The target is a Yippee domain-containing protein from Citrus, and the sequence shown may be only one domain of it.

Target sequence: MAECSDFVNFDHTRQGIKFYMCCECKMHIALVGDNDMAHGDTWSINLETAVNLVKSIPEHYVASGRTKMAYMSCIYCRTPLGWQYVEVESPTNLIKEGRVILYLDKLMYWSGEQMEWCGENKRRNH

Starting binder sequence: MRRPEEVTTLRELIETAEEILASEDPLEYANDLFEAVMRLLDSGKEIANRVSYYGFRALTEIVEGQ

Predicted structure:
Amino acid sequence: MAECSDFVNFDHTRQGIKFYMCCECKMHIALVGDNDMAHGDTWSINLETAVNLVKSIPEHYVASGRTKMAYMSCIYCRTPLGWQYVEVESPTNLIKEGRVILYLDKLMYWSGEQMEWCGENKRRNH
Amino acid sequence: MRRPEEVTTLRELIETAEEILASEDPLEYANDLFEAVMRLLDSGKEIANRVSYYGFRALTEIVEGQ
């Protein structure tokens, strides 16, 4: 845990730990399961939990029926990183309250050994 | 500009988002664009994380642009 910080920090010294970070300020955003880095066409990721994000005010929510989303920004640098489902009319495993959609080209990835930009596959496929 | 139910491909979603961003009042169409995104996700006919990327990136630009 970071000293005297209100921010959540993952312990990168734990064996096997992998996580996403904000590409601008490296704030820790979400843990990564095994083999989550997508190849080819994966430009966003749907996650059950994330940390160190600030959701937009309700005036900026978008809605379709009773389903609503709020955009999410890094708590430190305020870079928009994605959106969170605030309400879902007909929940599924992938579309339910609390899940976040994050842009991979706005994230860095700690692999347990090195830091990589998650947008590298998108750039390489041009 | 396409209505949400007329957006049936990722290409059409991207084109519609560009039209909204170029319009006089993009915020007026934010919920329509979101509905189009949700319809495409529900259809299963396009790659979900690409629909989400292009759709939600555009929505952020619309909402932050006021």
């Amino acid at each position: 845990m970071a000293e005297c910080s209100d921010f959540v920090n993952f312990d990168h010294t734990r064996q096997g730990i992998k996580f996403y970070m904000c590409c601008e300020c490296k704030m820790h955003i979400a843990l990564v399961g095994d083999n989550d880095m997508a190849h080819g066409d994966t430009w966003s990721i749907n996650l059950e939990t994330a940390v160190n994000l600030v959701k937009s005010i309700p005036e900026h929510y978008v809605a379709s029926g009773r389903t609503k989303m709020a955009y999410m920004s890094c708590i430190y640098c305020r870079t928009p990183l994605g959106w969170q489902y605030v309400e879902v009319e007909s929940p599924t495993n992938l579309i339910k309250e609390g899940r976040v959609i994050l842009y991979l080209d706005k994230l860095m990835y700690w692999s347990g050994e090195q830091m990589e930009w998650c947008g590298e596959n998108k750039r390489r496929n041009h | 500009m396409r209505r949400p139910e007329e957006v049936t491909t990722l290409r059409e979603l991207i084109e519609t988002a560009e039209e909204i961003l170029a319009s006089e009042d993009p915020l007026e169409y934010a919920n329509d664009l979101f509905e189009a995104v949700m319809r495409l996700l529900d259809s299963g006919k396009e790659i979900a994380n690409r629909v989400s990327y292009y759709g939600f990136r555009a929505l952020t630009e619309i909402v932050e642009g006021q």

Every structure and every outcome here is computed: the verdicts reflect how good the interface is predicted to be, and no experiment backs them.

The first design carries Y54R, made on the starting binder, which serves as the parent. Tyr54 sits in the binder's third helix and lies against the target's Trp43, in a loop. The edit is strongly disfavored by the calculation, and the parent stays as it is. The model finds no dependable placement for Arg54, so there are no new contacts to read. A likely reason is the loss of an aromatic ring that rests against tryptophan.

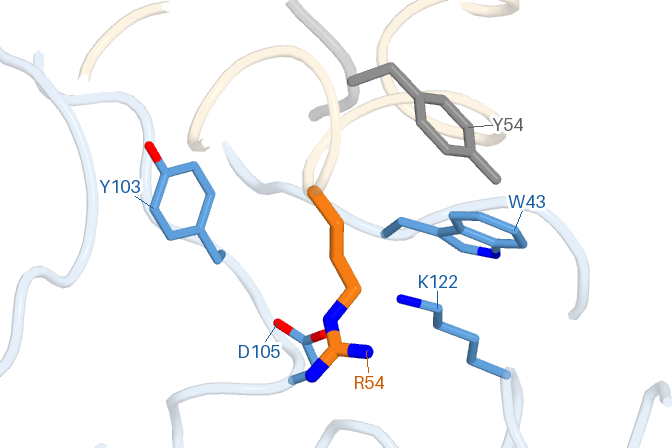
Y54R is laid onto the earlier design's pose, with the old side chain in gray, the new one in orange and the target's Trp43, Tyr103, Asp105 and Lys122 in blue. Dashes in these pictures mark polar contacts in a single prediction; the text counts only contacts that most of the models share.

Next comes T60D, one turn and a half further along the same helix. In the parent, the binder's Thr60 touches the target's Pro80 and hydrogen-bonds to Trp83 and Tyr103. The calculation strongly disfavors the edit, and the parent is kept. Again the binder is not placed with any confidence. Aspartate is close to threonine in size but brings a full negative charge, which may be poorly met here, though the missing pose leaves that open.

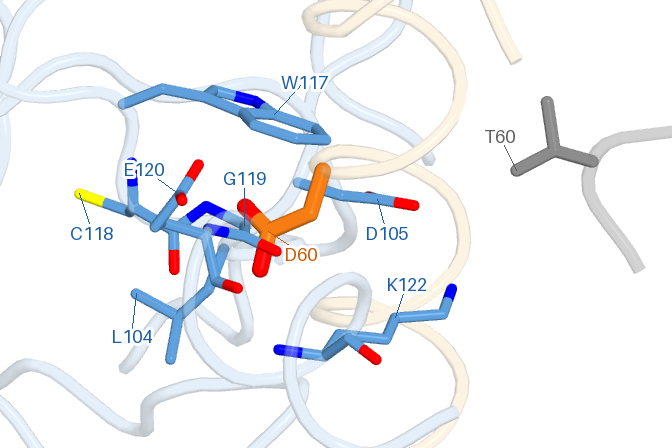
T60D is laid onto the earlier design's pose, with the target's Leu104, Asp105, Trp117, Cys118, Gly119, Glu120 and Lys122.

The third design moves to the binder's second helix with M38E. Met38 rests on the target's Tyr85, in a strand, and Ile95, in a loop. Replacing it is strongly disfavored, so the parent does not change. No trustworthy position emerges for Glu38. The probable problem is a charged group put where a greasy side chain meets largely greasy neighbors.

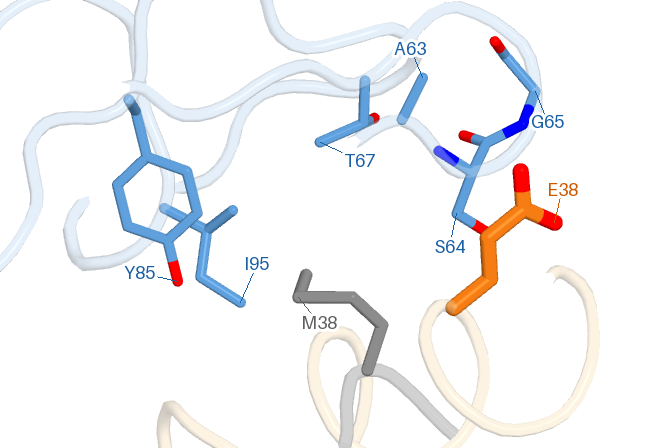
M38E is laid onto the earlier design's pose, with the target's Ala63, Ser64, Gly65, Thr67, Tyr85 and Ile95.

E64L works near the end of the third helix, where the binder's Glu64 lies against the target's Tyr71, a strand residue. This edit is favored by the calculation, and the design becomes the new parent. Leu64 keeps the contact with Tyr71 and adds one with Pro80. An uncharged, greasy side chain plausibly suits that tyrosine and proline better than a carboxylate does.

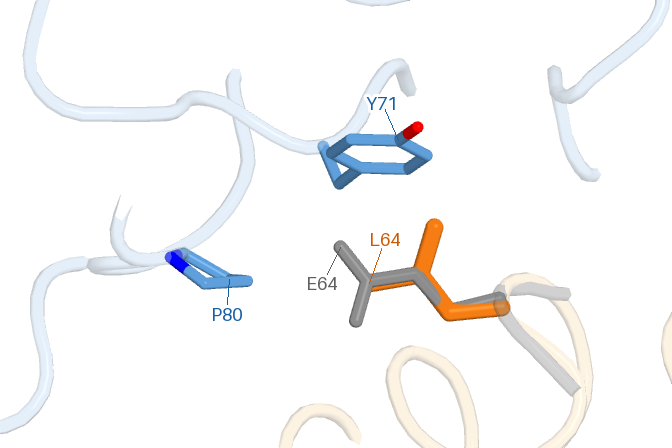
E64L is shown in close-up with the target's Tyr71 and Pro80.

On the parent that now carries E64L, the next edit is F56R. Phe56, in the middle of the third helix, touches the target's Met69, Trp83, Ile101 and Tyr103, while its backbone hydrogen-bonds to Trp83 and Tyr103. The outcome is strongly disfavored, and the parent remains. The model cannot settle where Arg56 belongs. A positive charge in place of a ring among mostly hydrophobic residues is the likely difficulty.

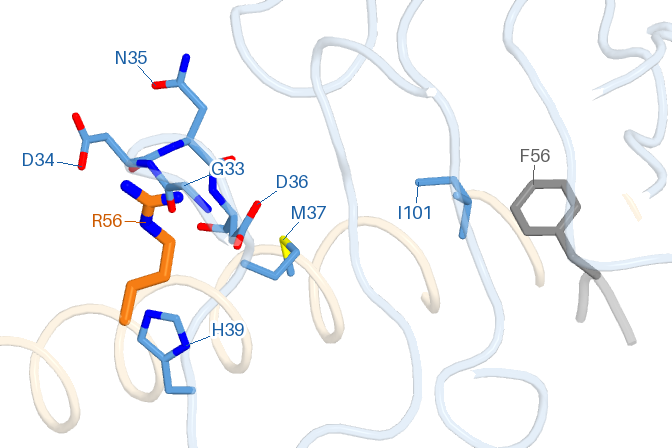
F56R is laid onto the earlier design's pose, with the target's Gly33, Asp34, Asn35, Asp36, Met37, His39 and Ile101.

R57G changes the neighboring residue. The binder's Arg57 lies against the target's Tyr103 and forms a salt bridge with Asp105, although the target's Lys106, of like charge, is also close. The calculation comes down strongly against the edit, leaving the parent in place. With Gly57 the predicted complex loses its definition. Glycine has no side chain to pair with Asp105, which probably matters more than any relief from Lys106.

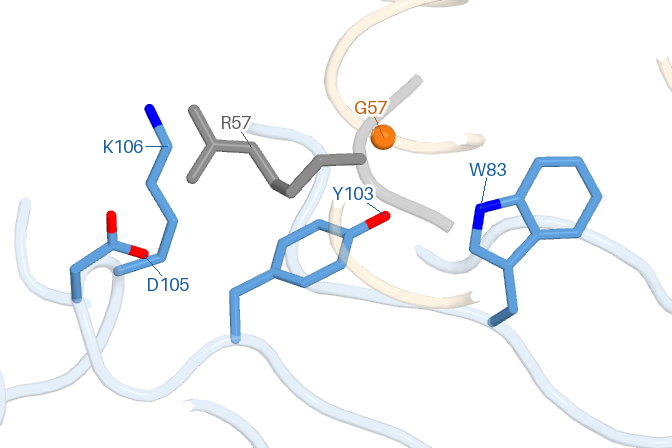
R57G is laid onto the earlier design's pose, with the target's Trp83, Tyr103, Asp105 and Lys106.

F56I returns to the residue that touches the target's Met69, Trp83, Ile101 and Tyr103, this time with a greasy replacement. It too is strongly disfavored, and the parent stands. Here a pose is available: Ile56 still meets Trp83, Ile101 and Tyr103, but loses Met69 and the backbone hydrogen bond to Tyr103. Elsewhere, the binder's Asn49 gives up its hydrogen bond to the backbone of the target's Trp43. Isoleucine is smaller and has no ring, so it may fill this site less well.

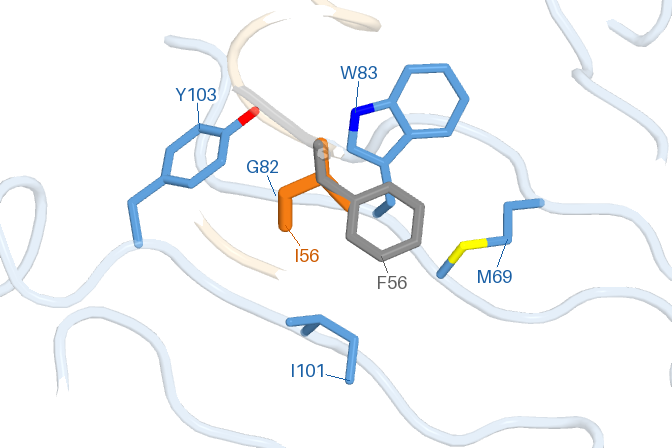
F56I is shown in close-up with the target's Met69, Gly82, Trp83, Ile101 and Tyr103.

T60E is tried on the same parent, whose Thr60 touches the target's Pro80 and hydrogen-bonds to Trp83 and Tyr103. The calculation favors this edit, and the parent now carries both E64L and T60E. Glu60 lies against Pro80, Trp83 and Tyr103 and keeps a hydrogen bond to Tyr103, while the one to Trp83 goes. Since T60D also brought a negative charge, charge alone does not decide the matter; glutamate's extra length may help it reach these residues.

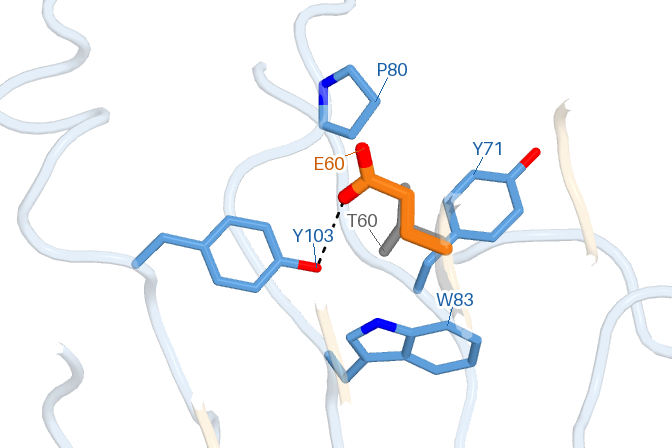
T60E is shown in close-up with the target's Tyr71, Pro80, Trp83 and Tyr103.

Two edits arrive together in the next design, R50Y and L59I, both in the third helix. The binder's Arg50 makes a salt bridge with the target's Asp41 and lies against Trp43; its Leu59 touches the target's Val62 and Trp83. The pair is strongly disfavored, and the parent is unchanged. Tyr50 keeps Trp43 but not the salt bridge, while Ile59 touches the same residues as Leu59 did. The lost charge pairing is a reasonable suspect, but neither edit is tested alone.

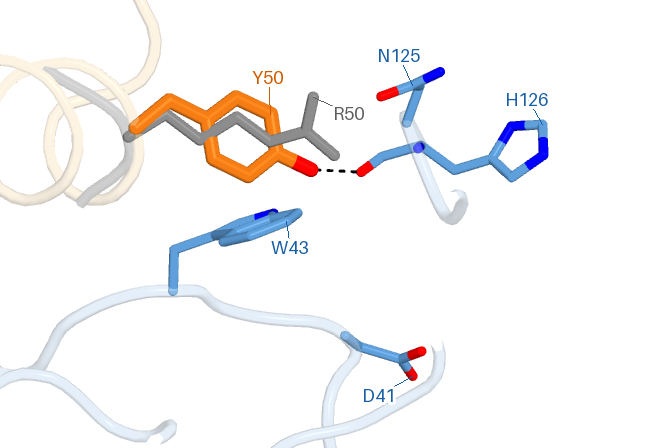
R50Y is shown in close-up with the target's Asp41, Trp43, Asn125 and His126.

Y53G strips back a third-helix residue. The binder's Tyr53 lies against the target's Trp43, Tyr103 and Asp105, and it hydrogen-bonds to Asp105. A strongly disfavored result follows, and the parent holds. No convincing complex is modelled with Gly53. The whole side chain is gone, and with it both the ring and the hydroxyl that could serve these neighbors.

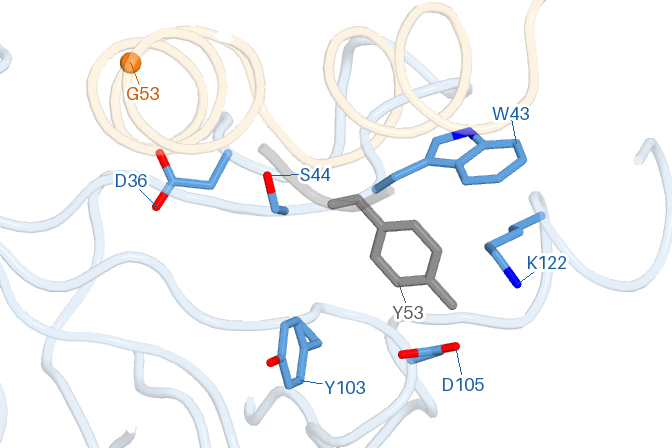
Y53G is laid onto the earlier design's pose, with the target's Asp36, Trp43, Ser44, Tyr103, Asp105 and Lys122.

The following design combines F56I with E60I. In the current parent, the binder's Phe56 touches the target's Met69 and Trp83, with backbone hydrogen bonds to Trp83 and Tyr103; Glu60 touches Pro80, Trp83 and Tyr103 and hydrogen-bonds to Tyr103. Together the edits are strongly disfavored, and the parent persists. Ile56 keeps Met69 and Trp83 but loses the backbone hydrogen bonds, and Ile60 meets Tyr71 and Tyr103 instead. Contacts of the second helix shift as well. F56I was already strongly disfavored by itself on an earlier parent, so the share due to E60I is unknown.

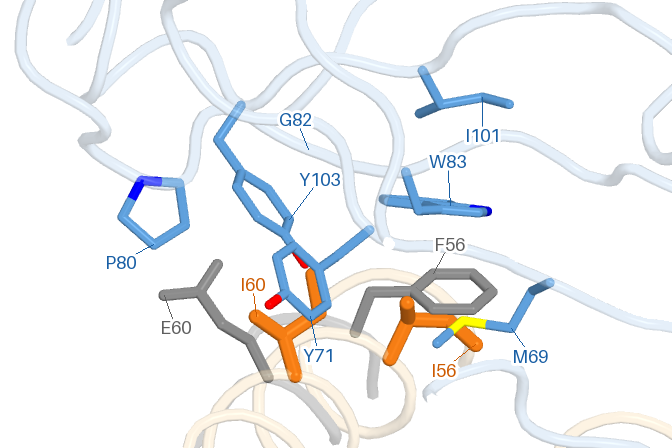
F56I and E60I are shown in close-up with the target's Met69, Tyr71, Pro80, Gly82, Trp83, Ile101 and Tyr103.

F56M offers the same site, beside the target's Met69 and Trp83, a long and flexible greasy side chain. It is strongly disfavored by the calculation, and no edit is carried forward. The model has no firm position for Met56. Like isoleucine, methionine is hydrophobic but lacks a ring, which suggests that greasiness alone is not enough here.

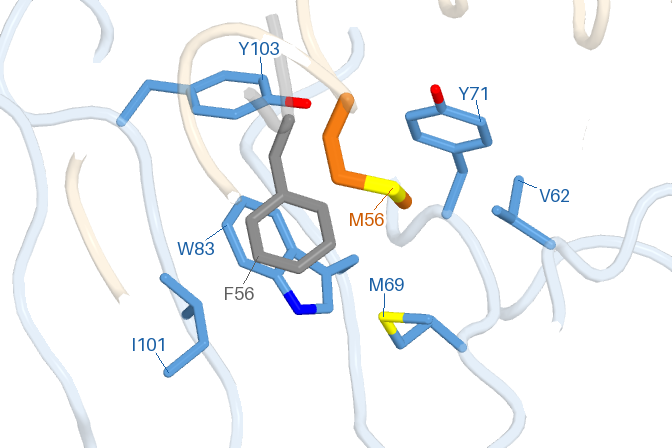
F56M is shown in close-up with the target's Val62, Met69, Tyr71, Trp83, Ile101 and Tyr103.

Another double design pairs Y53F with L59D. The binder's Tyr53 touches the target's Trp43, Tyr103 and Asp105 and hydrogen-bonds to Asp105, and Leu59 rests on Val62 and Trp83. The combination is strongly disfavored, so the parent stays. Neither new residue is placed reliably. Y53F removes a hydroxyl and L59D puts a charge against hydrophobic residues; the second looks the harsher change, but the two are not separated.

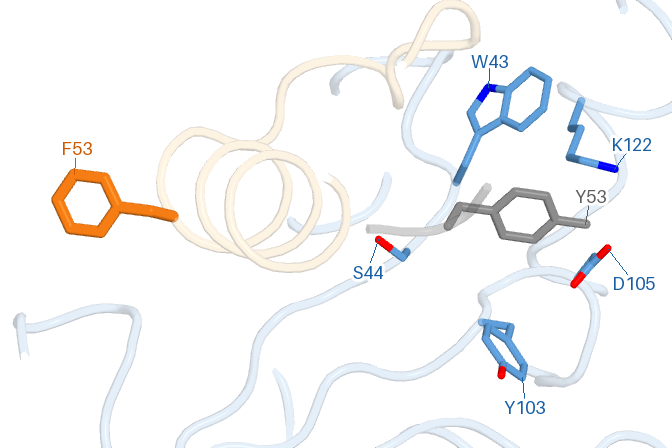
Y53F is laid onto the earlier design's pose, with the target's Trp43, Ser44, Tyr103, Asp105 and Lys122.

V63I lengthens a side chain in the third helix by one carbon. The binder's Val63 lies against the target's His60, in a helix, and Tyr71. This edit is neither favored nor disfavored: the design comes out level with the parent, which is retained. Ile63 keeps both neighbors and adds Val62. Asn49 also gains contact with the target's Ser44, while Glu60 loses Trp83. The slightly larger greasy surface may be offset by that loss.

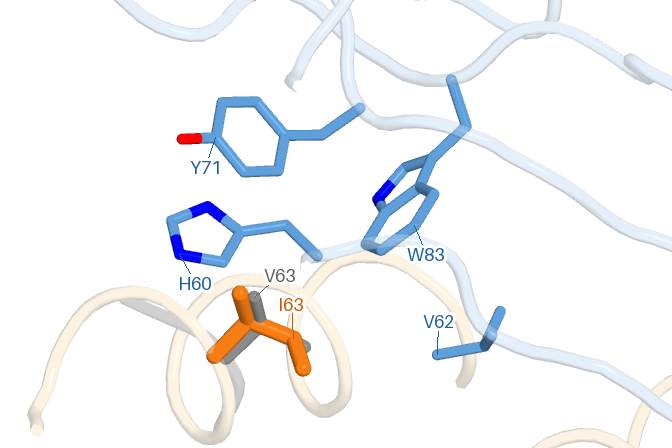
V63I is shown in close-up with the target's His60, Val62, Tyr71 and Trp83.

E35Y tests the second helix, where the binder's Glu35 touches the target's Ser64, in a strand. The calculation strongly disfavors it, and the parent goes on unaltered. Tyr35 yields no clear binding arrangement. Tyrosine is much bulkier than glutamate and may not fit beside this part of the target.

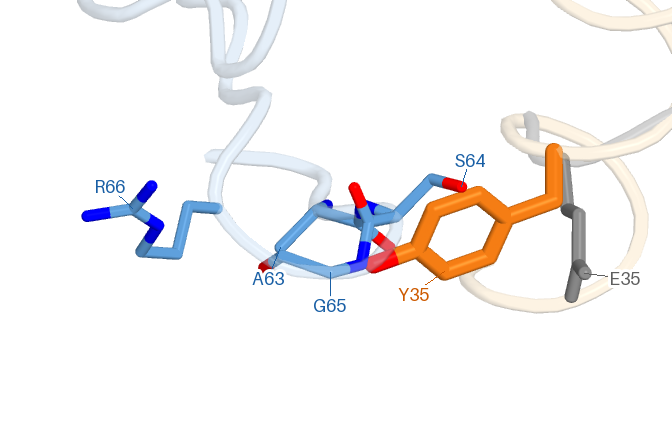
E35Y is laid onto the earlier design's pose, with the target's Ala63, Ser64, Gly65 and Arg66.

F56Y keeps the ring at position 56, against the target's Met69 and Trp83, and adds a hydroxyl. Even so, it is strongly disfavored, and the parent is kept. The contacts do not explain this: Tyr56 holds Met69, Trp83 and the backbone hydrogen bonds, gains Ile101 and Tyr103, and hydrogen-bonds to Tyr85. Some contacts from the binder's Tyr53 and Glu60 are lost, but they hardly account for so large a drop.

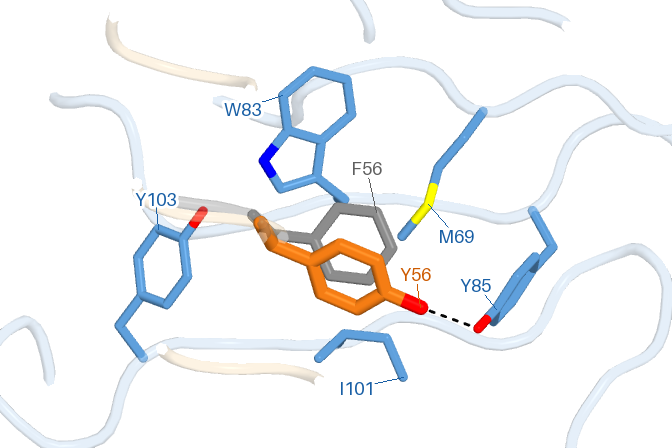
F56Y is shown in close-up with the target's Met69, Trp83, Tyr85, Ile101 and Tyr103.

N49R is placed at the start of the third helix. The binder's Asn49 touches the target's Thr42, its side chain hydrogen-bonds to the backbone of Trp43, and its own backbone hydrogen-bonds to Ser44. The edit is strongly disfavored, and the parent does not move. Arg49 has only a marginal contact with Asp41, and those hydrogen bonds are gone. Glu60 gains a salt bridge with the target's Lys106 but loses its hydrogen bond to Tyr103. The larger, charged arginine seems unable to replace the compact polar asparagine.

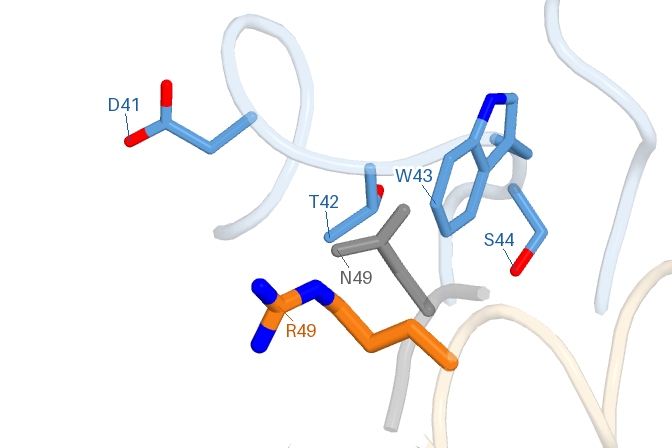
N49R is shown in close-up with the target's Asp41, Thr42, Trp43 and Ser44.

Y54F and V63I are introduced together. The binder's Tyr54 lies against the target's Trp43, and Val63 against His60 and Tyr71. The calculation favors the pair, and both edits join E64L and T60E in the parent. Phe54 keeps Trp43, and Ile63 adds Val62 to the neighbors it inherits. V63I alone made no real difference, so Y54F may contribute, perhaps because phenylalanine keeps the ring without a polar hydroxyl; the combination itself could also matter.

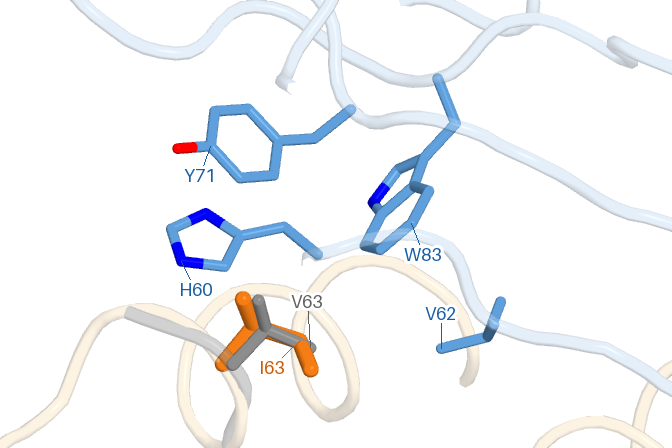
V63I is shown in close-up with the target's His60, Val62, Tyr71 and Trp83.

The last design joins F34L and I63G. The binder's Phe34, in the second helix, touches the target's Val62, Ala63, Ser64, Thr67 and Met69, while Ile63 touches His60, Val62 and Tyr71. Both edits together are strongly disfavored, and the parent stands. Neither Leu34 nor Gly63 gets a dependable position. Each removes hydrophobic bulk, so the loss cannot be assigned to one of them.

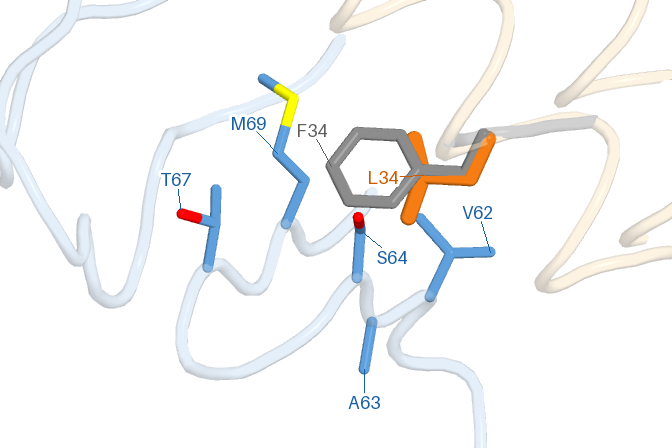
F34L is laid onto the earlier design's pose, with the target's Val62, Ala63, Ser64, Thr67 and Met69.

The best design is therefore the parent carrying E64L, T60E, Y54F and V63I, and it is strongly favored over the starting binder by the calculation.

Final binder sequence: MRRPEEVTTLRELIETAEEILASEDPLEYANDLFEAVMRLLDSGKEIANRVSYFGFRALEEIILGQ

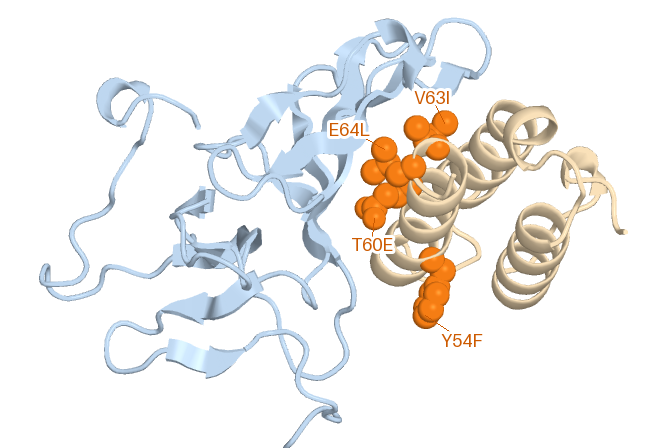
The whole final complex is shown with the target in pale blue, the binder in pale orange and the side chains that differ from the start as orange spheres.

For this target, the predictions favor a binder whose third helix carries most of the interface, supported by the second. Position 56 is the strictest: phenylalanine is preferred beside the target's Met69 and Trp83, and arginine, isoleucine, methionine and even tyrosine are all strongly disfavored there. Position 54 appears to want an aromatic ring against Trp43, with phenylalanine acceptable and perhaps better than tyrosine, and arginine to be avoided.

Polar side chains matter at the edges. The predictions favor keeping Asn49 near Thr42, Trp43 and Ser44, Arg57 to pair with Asp105, and a substantial side chain at position 53, where tyrosine serves and glycine does not. At position 60, glutamate is favored over threonine, whereas the shorter aspartate is strongly disfavored.

The end of the third helix prefers greasy contacts: leucine at 64 against Tyr71 and Pro80, and valine or isoleucine at 63 near His60 and Tyr71. In the second helix, methionine at 38 suits Tyr85 and Ile95 while glutamate does not, and tyrosine is best avoided at 35. Advice on positions 34, 50 and 59 is weaker, because their edits came only in pairs; keeping Phe34, Arg50 and Leu59 is the cautious choice.